The surface covered by the binder lay on PhnB, a bacterial protein, and spread from several beta strands onto a helix and nearby loops. It mixed greasy methionine, valine and aromatic side chains with polar groups. The binder was a nanobody, which met this surface with all three CDR loops and part of its framework.

Target sequence: MTTVNPYLSFNDNCEEAFNFYKSVFGGEFIQMVRFKDVPSEQAMPEGEGDKIMHVSLPIGQGTILMASDTPEASER

Starting nanobody: EVQLVESGGGVVQPGGSLRLSCVASRIGFILPLVAWYRQTPGNQRDWLATINFAGRTLYADSVKGRFTVSRDNAKNTVYLQMNSLRPEDTALYYCRDLLKGYWGQGTLVTVSS

Predicted complex (target, then binder):
């Protein structure tokens, strides 16, 4: 059995996008992990800790939509 | 049941290098968010580094610049490259699936002069 699990990259709006996707697909997040939720010795810069390190949303038929806030320098 | 399996530990002289690997025991089990930890006897496990599926990384200050976490998604494998090893790096090294909370059994690294 072959499955495809898409992975999306966002600059800083992954949470907003995934809350919308959840409302459309009707599921629950398996996990939503922010940078501040990762064990760390460092204080995060203001605002960075709330960005999404990983999120998973099942969207039906065994497909899990995954994403993070991991912008590349050249993308907006 | 899924377990994580670390490998690549061993004995190395100070200044040496080792690369540890982390895989899941079940074929097809994806590791989207993995962290490395280490533990010395009598102490809690210390976080070292985290990597997500896209390759975004975070490091503890104690290892930044010496350790590099990476992944090969085609092999479903996460690596910890340890350079410039010191006797203080002697520990049992674990990978952990941060989403499901699974731990490996650990791989021992001994740095001895």
């Amino acid at each position: 059995m072959t499955t495809v699990n898409p992975y999306l990259s966002f600059n800083d709006n992954c949470e907003e996008a995934f809350n919308f996707y959840k409302s459309v697909f009707g599921g629950e997040f398996i996990q939503m992990v922010r940078f501040k939720d990762v064990p760390s010795e460092q204080a995060m810069p203001e605002g960075e800790g709330d960005k999404i390190m990983h999120v998973s949303l099942p969207i039906g038929q065994g497909t899990i939509l995954m994403a993070s806030d991991t912008p590349e320098a050249s993308e907006r | 049941e899924v377990q994580l399996v670390e490998s690549g530990g061993g004995v190395v002289q100070p200044g040496g290098s080792l690369r540890l690997s982390c895989v899941a025991s079940r074929i097809g089990f994806i590791l989207p968010l993995v962290a490395w930890y280490r533990q010395t006897p009598g102490n809690q496990r210390d976080w070292l580094a985290t990597i997500n599926f896209a390759g975004r990384t975070l490091y503890a200050d104690s290892v930044k610049g010496r350790f590099t976490v990476s992944r090969d998604n085609a092999k479903n494998t996460v690596y910890l490259q340890m350079n410039s090893l010191r006797p203080e790096d002697t520990a049992l090294y674990y990978c952990r699936d941060l989403l499901k909370g699974y731990w490996g059994q650990g791989t021992l690294v001994t740095v001895s002069s």

All structures and changes in binding described here were computed, and none was checked by experiment. Residues are numbered sequentially along each chain, not by an antibody scheme. Every mutation was made in the nanobody, and each variant was built on and compared with the reference, the best design up to that point.

## Variant 1: Pro32Ser, Leu33Met, Ile51Leu, Ala54Ser

In CDR1, Pro32 lay against target His54 and Met66, and Leu33 against target Val33 and Met53. In CDR2, Ile51 grazed target Met53, while Ala54 met target Tyr7 and Thr70. Modeled together, the four mutations appeared to impair binding greatly. No reliable complex emerged. Two small nonpolar contacts had turned polar, which may have mattered, but no single mutation could be blamed.

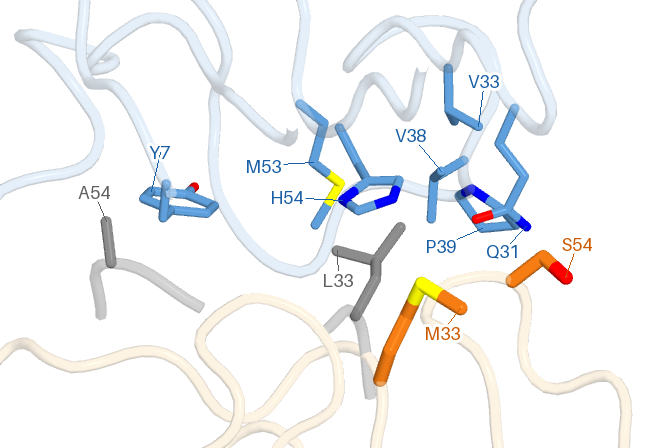
Leu33Met and Ala54Ser, with old side chains in gray, new ones in orange and target residues, including Tyr7, Val33 and Met53, in blue. The close-ups each come from a single predicted structure, whose polar contacts are dashed; a bond that most other predictions lack is treated as absent in the text.

## Variant 2: Phe53Ala

This mutation removed a CDR2 ring that rested on target Tyr7. Predicted binding was about the same as the reference's, so it was not kept. Alanine still reached Tyr7. Binder Asn52 gained a hydrogen bond to target Ser68 and binder Leu98 a contact with target Pro39, while binder Tyr59 lost its backbone hydrogen bond to target Gln42. The ring seemed dispensable.

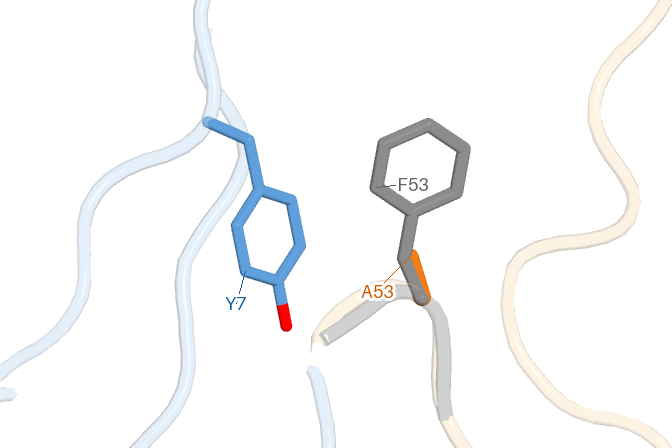
Phe53Ala beside target Tyr7.

## Variant 3: Leu33Asp

Aspartate replaced the leucine that contacted target Val33 and Met53. The prediction was a far worse binder, with no dependable placement on the target. A carboxylate gives up favorable interactions with water when buried, and these two nonpolar neighbors probably offered nothing in return.

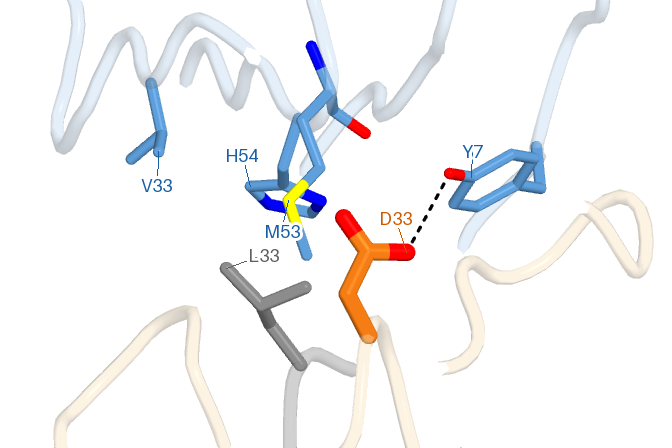
Leu33Asp with target Tyr7, Val33, Met53 and His54.

## Variant 4: Pro32Leu

Proline at this CDR1 position touched target His54 and Met66. Modeled with leucine, binding appeared to improve, and this variant became the reference. Leu32 kept both partners, and its longer nonpolar side chain plausibly fitted them more closely. Binder Asn52 also gained a hydrogen bond to target Ser68, although that bond had appeared in variant 2 without a net benefit.

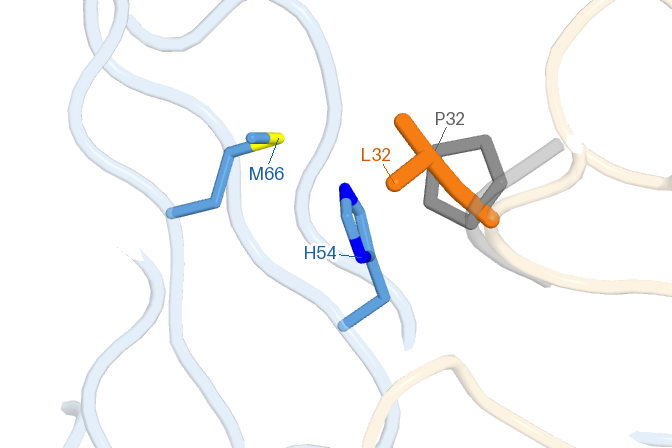
Pro32Leu against target His54 and Met66.

## Variant 5: Leu58Phe

An aromatic ring replaced the CDR2 leucine that lay against target Val38. The variant was predicted to bind far more loosely than the reference, and its position on the target was uncertain. The ring may have been hard to accommodate among the binder residues then surrounding it, but there were no contacts from which to judge.

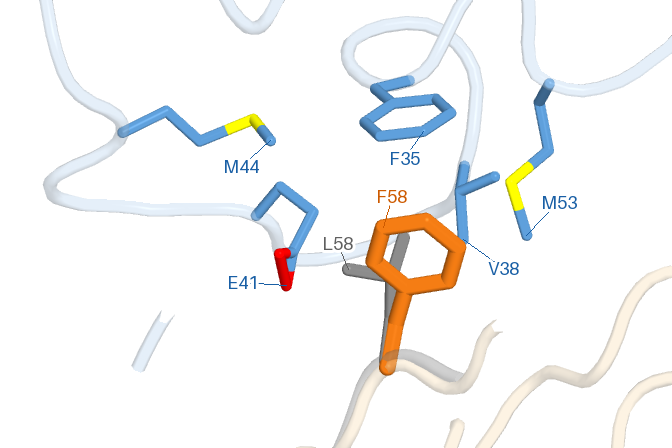
Leu58Phe, laid onto the earlier design's pose, with target Phe35, Val38, Met44 and Met53.

## Variant 6: Leu33Ile, Thr50Tyr, Asn52Phe, Leu99Tyr

Leu33 touched target Val33 and Met53, Thr50 touched target Val38 and Met53, and Leu99 in CDR3 touched target Gln31 and His54. Asn52 lay against target Met53, hydrogen-bonding to its backbone and to target Ser68. The combination was probably a much worse binder, and no credible complex was found. Three new rings may have crowded the interface, and phenylalanine could not make asparagine's side-chain hydrogen bonds, but these effects were not separated.

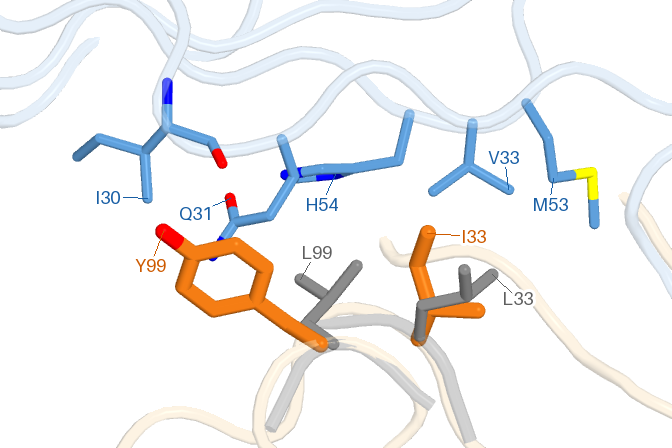
Leu99Tyr and Leu33Ile, laid onto the earlier design's pose, with target Gln31, Val33, Met53 and His54.

## Variant 7: Asn52Ser

This mutation alone shortened the residue that hydrogen-bonded to target Ser68 and the Met53 backbone. In the model it appeared to weaken binding. Ser52 made neither bond and only brushed Met53, and binder Trp47 lost contact with target Val38. Polarity was apparently not enough: the site seemed to need the reach and geometry of asparagine's amide.

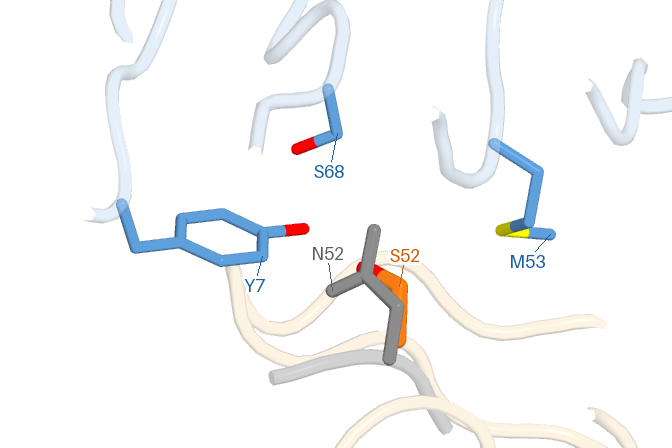
Asn52Ser with target Tyr7, Met53 and Ser68.

## Variant 8: Thr50Trp

The largest side chain replaced a small CDR2 residue that touched target Val38 and Met53. Binding was predicted to be looser than the reference's. Trp50 kept both partners, added target Phe35 and hydrogen-bonded to the backbone of target Pro39. Binder Trp47 and Leu98 picked up target Glu41 and Val38, respectively. However, binder Leu33 lost target Val33, and binder Trp47 and Leu58 both lost Val38. The bulky ring probably made its contacts at its neighbors' expense.

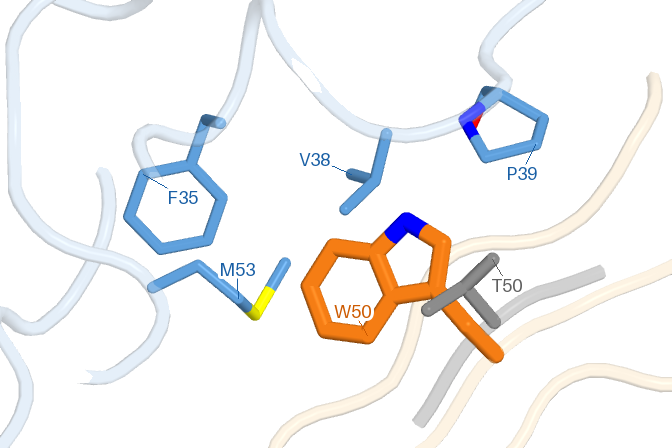
Thr50Trp among target Phe35, Val38, Pro39 and Met53.

## Variant 9: Ile51Leu, Asn52Tyr, Ala54Gly, Tyr59Arg

Of these CDR2 residues, Ile51 skimmed target Met53, Asn52 held its two hydrogen bonds, Ala54 touched target Tyr7, and Tyr59 had no stable partner. The verdict was probably a far worse binder, which could not be placed reliably. Losing Asn52 was a reasonable suspect, given variant 7, although the other mutations may have contributed.

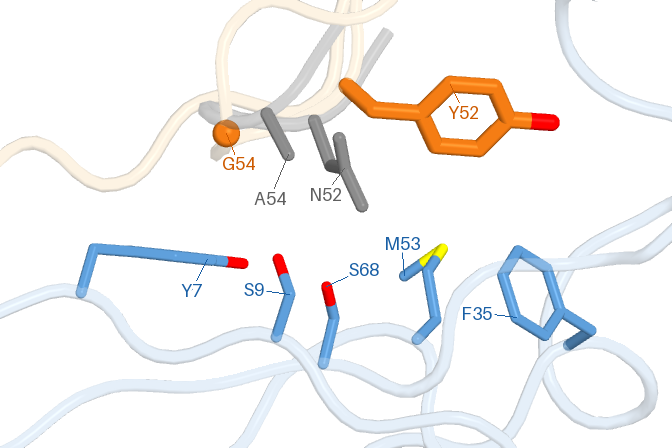
Asn52Tyr and Ala54Gly with target Tyr7, Ser9, Phe35, Met53 and Ser68.

## Variant 10: Tyr59Phe

This mutation removed the hydroxyl from a residue with no lasting target contact. Modeled binding appeared essentially unaffected, and the reference stood. Phe59 made only glancing contact with target Gln42, suggesting that the hydroxyl had contributed little.

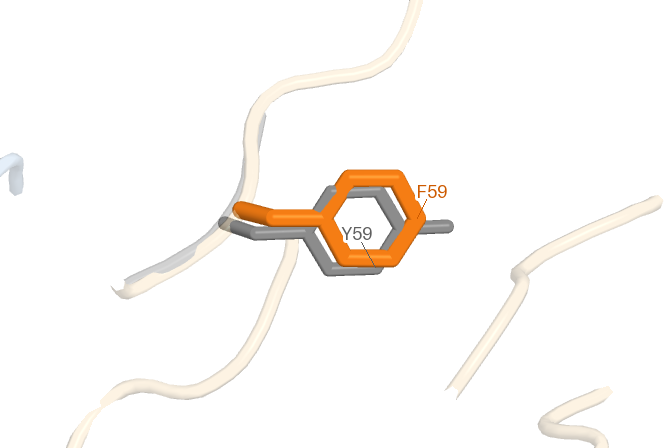
Tyr59Phe, with no target residue close enough to be drawn.

## Variant 11: Arg56Asn

A short, neutral amide replaced the long, charged CDR2 arginine that lay against target Phe35 and Pro71. The variant was predicted to bind more tightly and became the reference, carrying Leu32 and Asn56. Asn56 kept both partners, and binder Leu58 regained the contact with Phe35 that it had made at the start. A compact, uncharged residue probably suited this nonpolar patch better and left its neighbor more room.

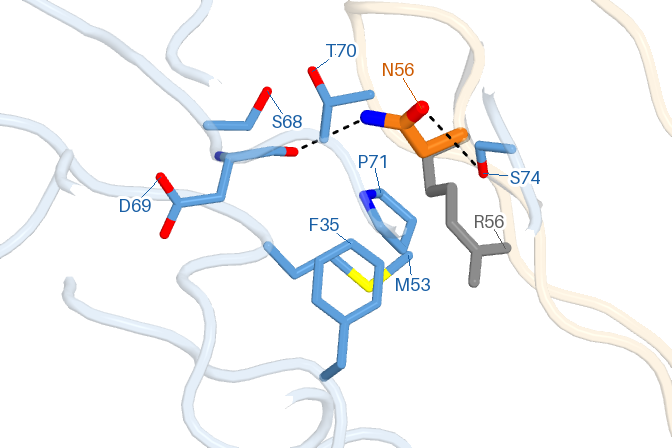
Arg56Asn near target Phe35, Met53, Ser68 and Pro71.

## Variant 12: Tyr59Phe

The same mutation was tried in the new reference, where Tyr59 still lacked a steady partner. It was again predicted to be neutral and was not kept. Phe59 formed a hydrogen bond to target Gln42, but through its backbone, which needs no particular side chain.

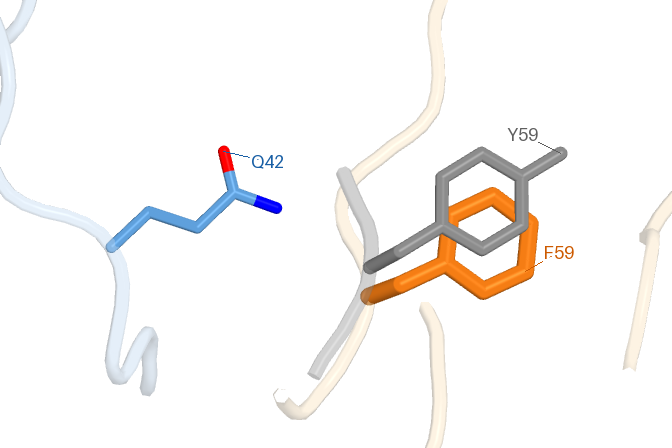
Tyr59Phe beside target Gln42.

## Variant 13: Leu33Pro, Phe53Tyr, Leu58Ile, Leu99Phe

Beforehand, Leu33 touched target Val33 and Met53, and Phe53 touched target Tyr7. Leu58 spanned target Phe35, Val38 and Met53, while Leu99 met target Gln31 and His54. Together, the modeled mutations appeared to impair binding severely.

Pro33 traded Val33 for His54, Tyr53 stayed on Tyr7, and Ile58 retained only Phe35. Phe99 shifted to target Ile30 and Ser56, and binder Leu98 gained a backbone hydrogen bond to target Gln31. Disrupted packing at the three former leucines was the likely cause, though their shares were unknown.

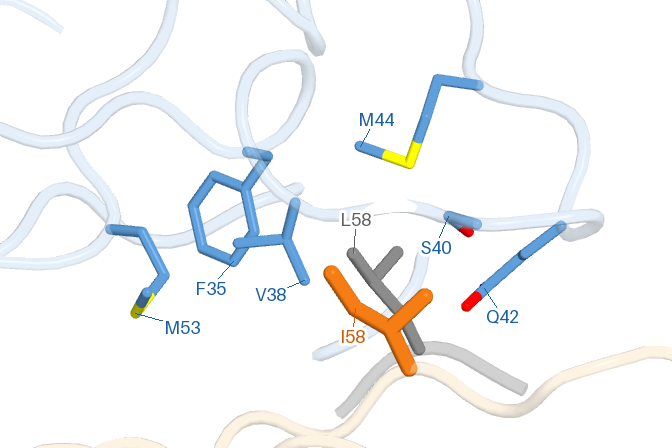
Leu58Ile with target Phe35, Val38, Met44 and Met53.

## Variant 14: Phe29Tyr

A hydroxyl was added to a CDR1 ring that made no persistent contact with the target. Predicted binding was practically indistinguishable from the reference's, and phenylalanine stayed. Tyr29 found no partner either, consistent with a position outside the interface.

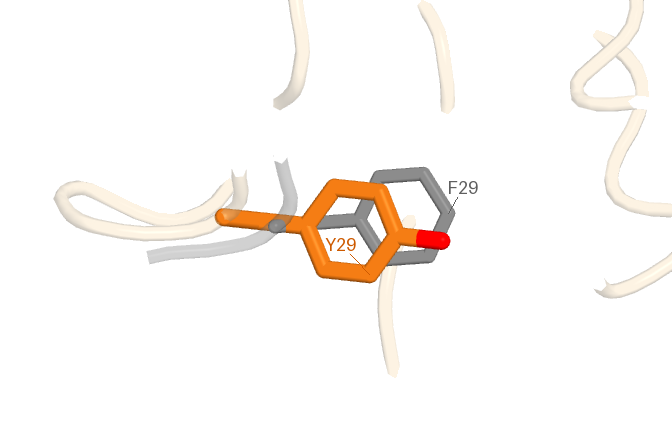
Phe29Tyr, with no target residue near enough to show.

## Variant 15: Phe29Tyr, Asn56Thr, Leu58Phe, Leu98Asn

Phe29 had no steady partner, and Leu98 in CDR3 only grazed target Val38. Asn56 touched target Phe35 and Pro71, and Leu58 touched target Phe35, Val38 and Met53. The prediction was a better binder, and all four mutations passed into the reference.

Thr56 added target Met53 to its partners and Phe58 added target Met44, while Tyr29 and Asn98 made no stable contacts. Fuller nonpolar packing from positions 56 and 58 was a plausible explanation, but neither was isolated here. Leu58Phe had fared very poorly in variant 5, when position 56 held arginine, so the smaller threonine may have made room for the ring.

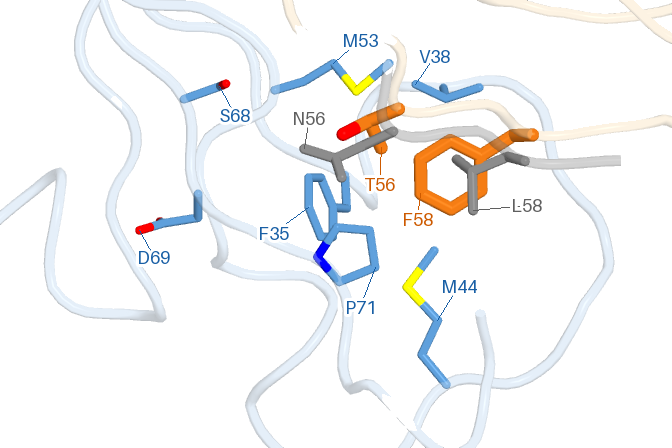
Asn56Thr and Leu58Phe with target Phe35, Val38, Met44, Met53 and Pro71.

## Variant 16: Phe58Trp

This mutation enlarged the ring nestled among target Phe35, Val38, Met44 and Met53. It appeared to impair modeled binding greatly and left no trustworthy complex. The double ring probably exceeded the space available.

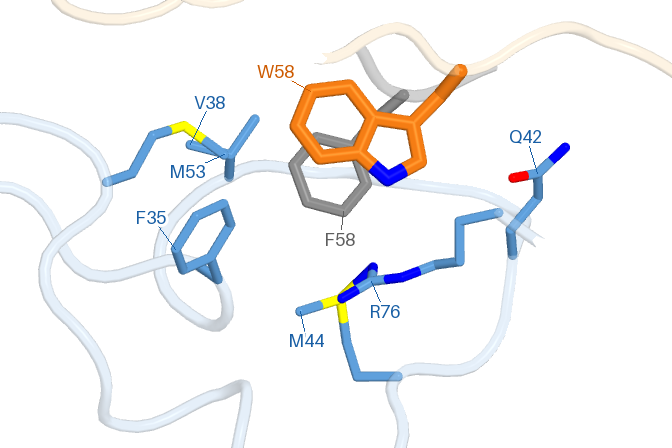
Phe58Trp with target Phe35, Val38, Met44 and Met53.

## The resulting design and its target

Variant 15 was the best design overall, differing from the start by Phe29Tyr, Pro32Leu, Arg56Thr, Leu58Phe and Leu98Asn. It was predicted to bind far better than the starting nanobody, through a confidently modeled interface.

Final nanobody: EVQLVESGGGVVQPGGSLRLSCVASRIGYILLLVAWYRQTPGNQRDWLATINFAGTTFYADSVKGRFTVSRDNAKNTVYLQMNSLRPEDTALYYCRDNLKGYWGQGTLVTVSS

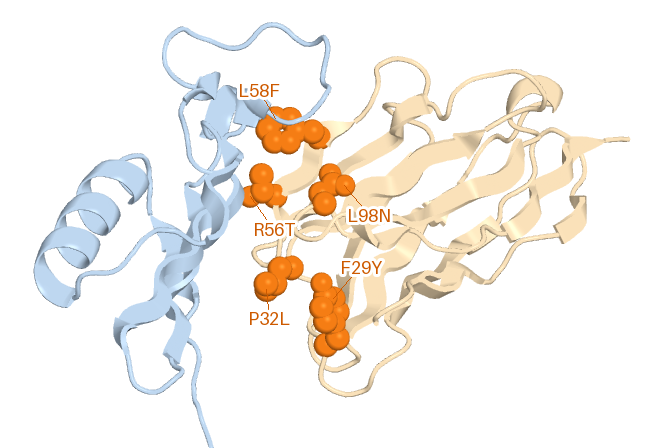
The whole final complex, with the target in pale blue, the binder in pale orange and side chains that differ from the start as orange spheres.

The predictions favored closely fitted nonpolar contacts around one polar anchor, binder Asn52, which hydrogen-bonded to the backbone of target Met53. They favored leucine at binder position 32, against target His54 and Met66, and retained it at 33, against target Val33 and Met53. Binder position 56 did best with a compact, neutral side chain beside target Phe35 and Pro71. Alongside Thr56, binder Phe58 covered target Phe35, Val38, Met44 and Met53. Binder Trp47, against target Val38, Pro39 and Ser40, and binder Leu99, against target Gln31 and His54, also carried the interface, though neither was tested alone.

Binder positions 29, 53 and 59 tolerated the single mutations tried. The predictions argued against negative charge at binder position 33, replacing Asn52, tryptophan at 50 or 58, and phenylalanine at 58 in the design that still held Arg56.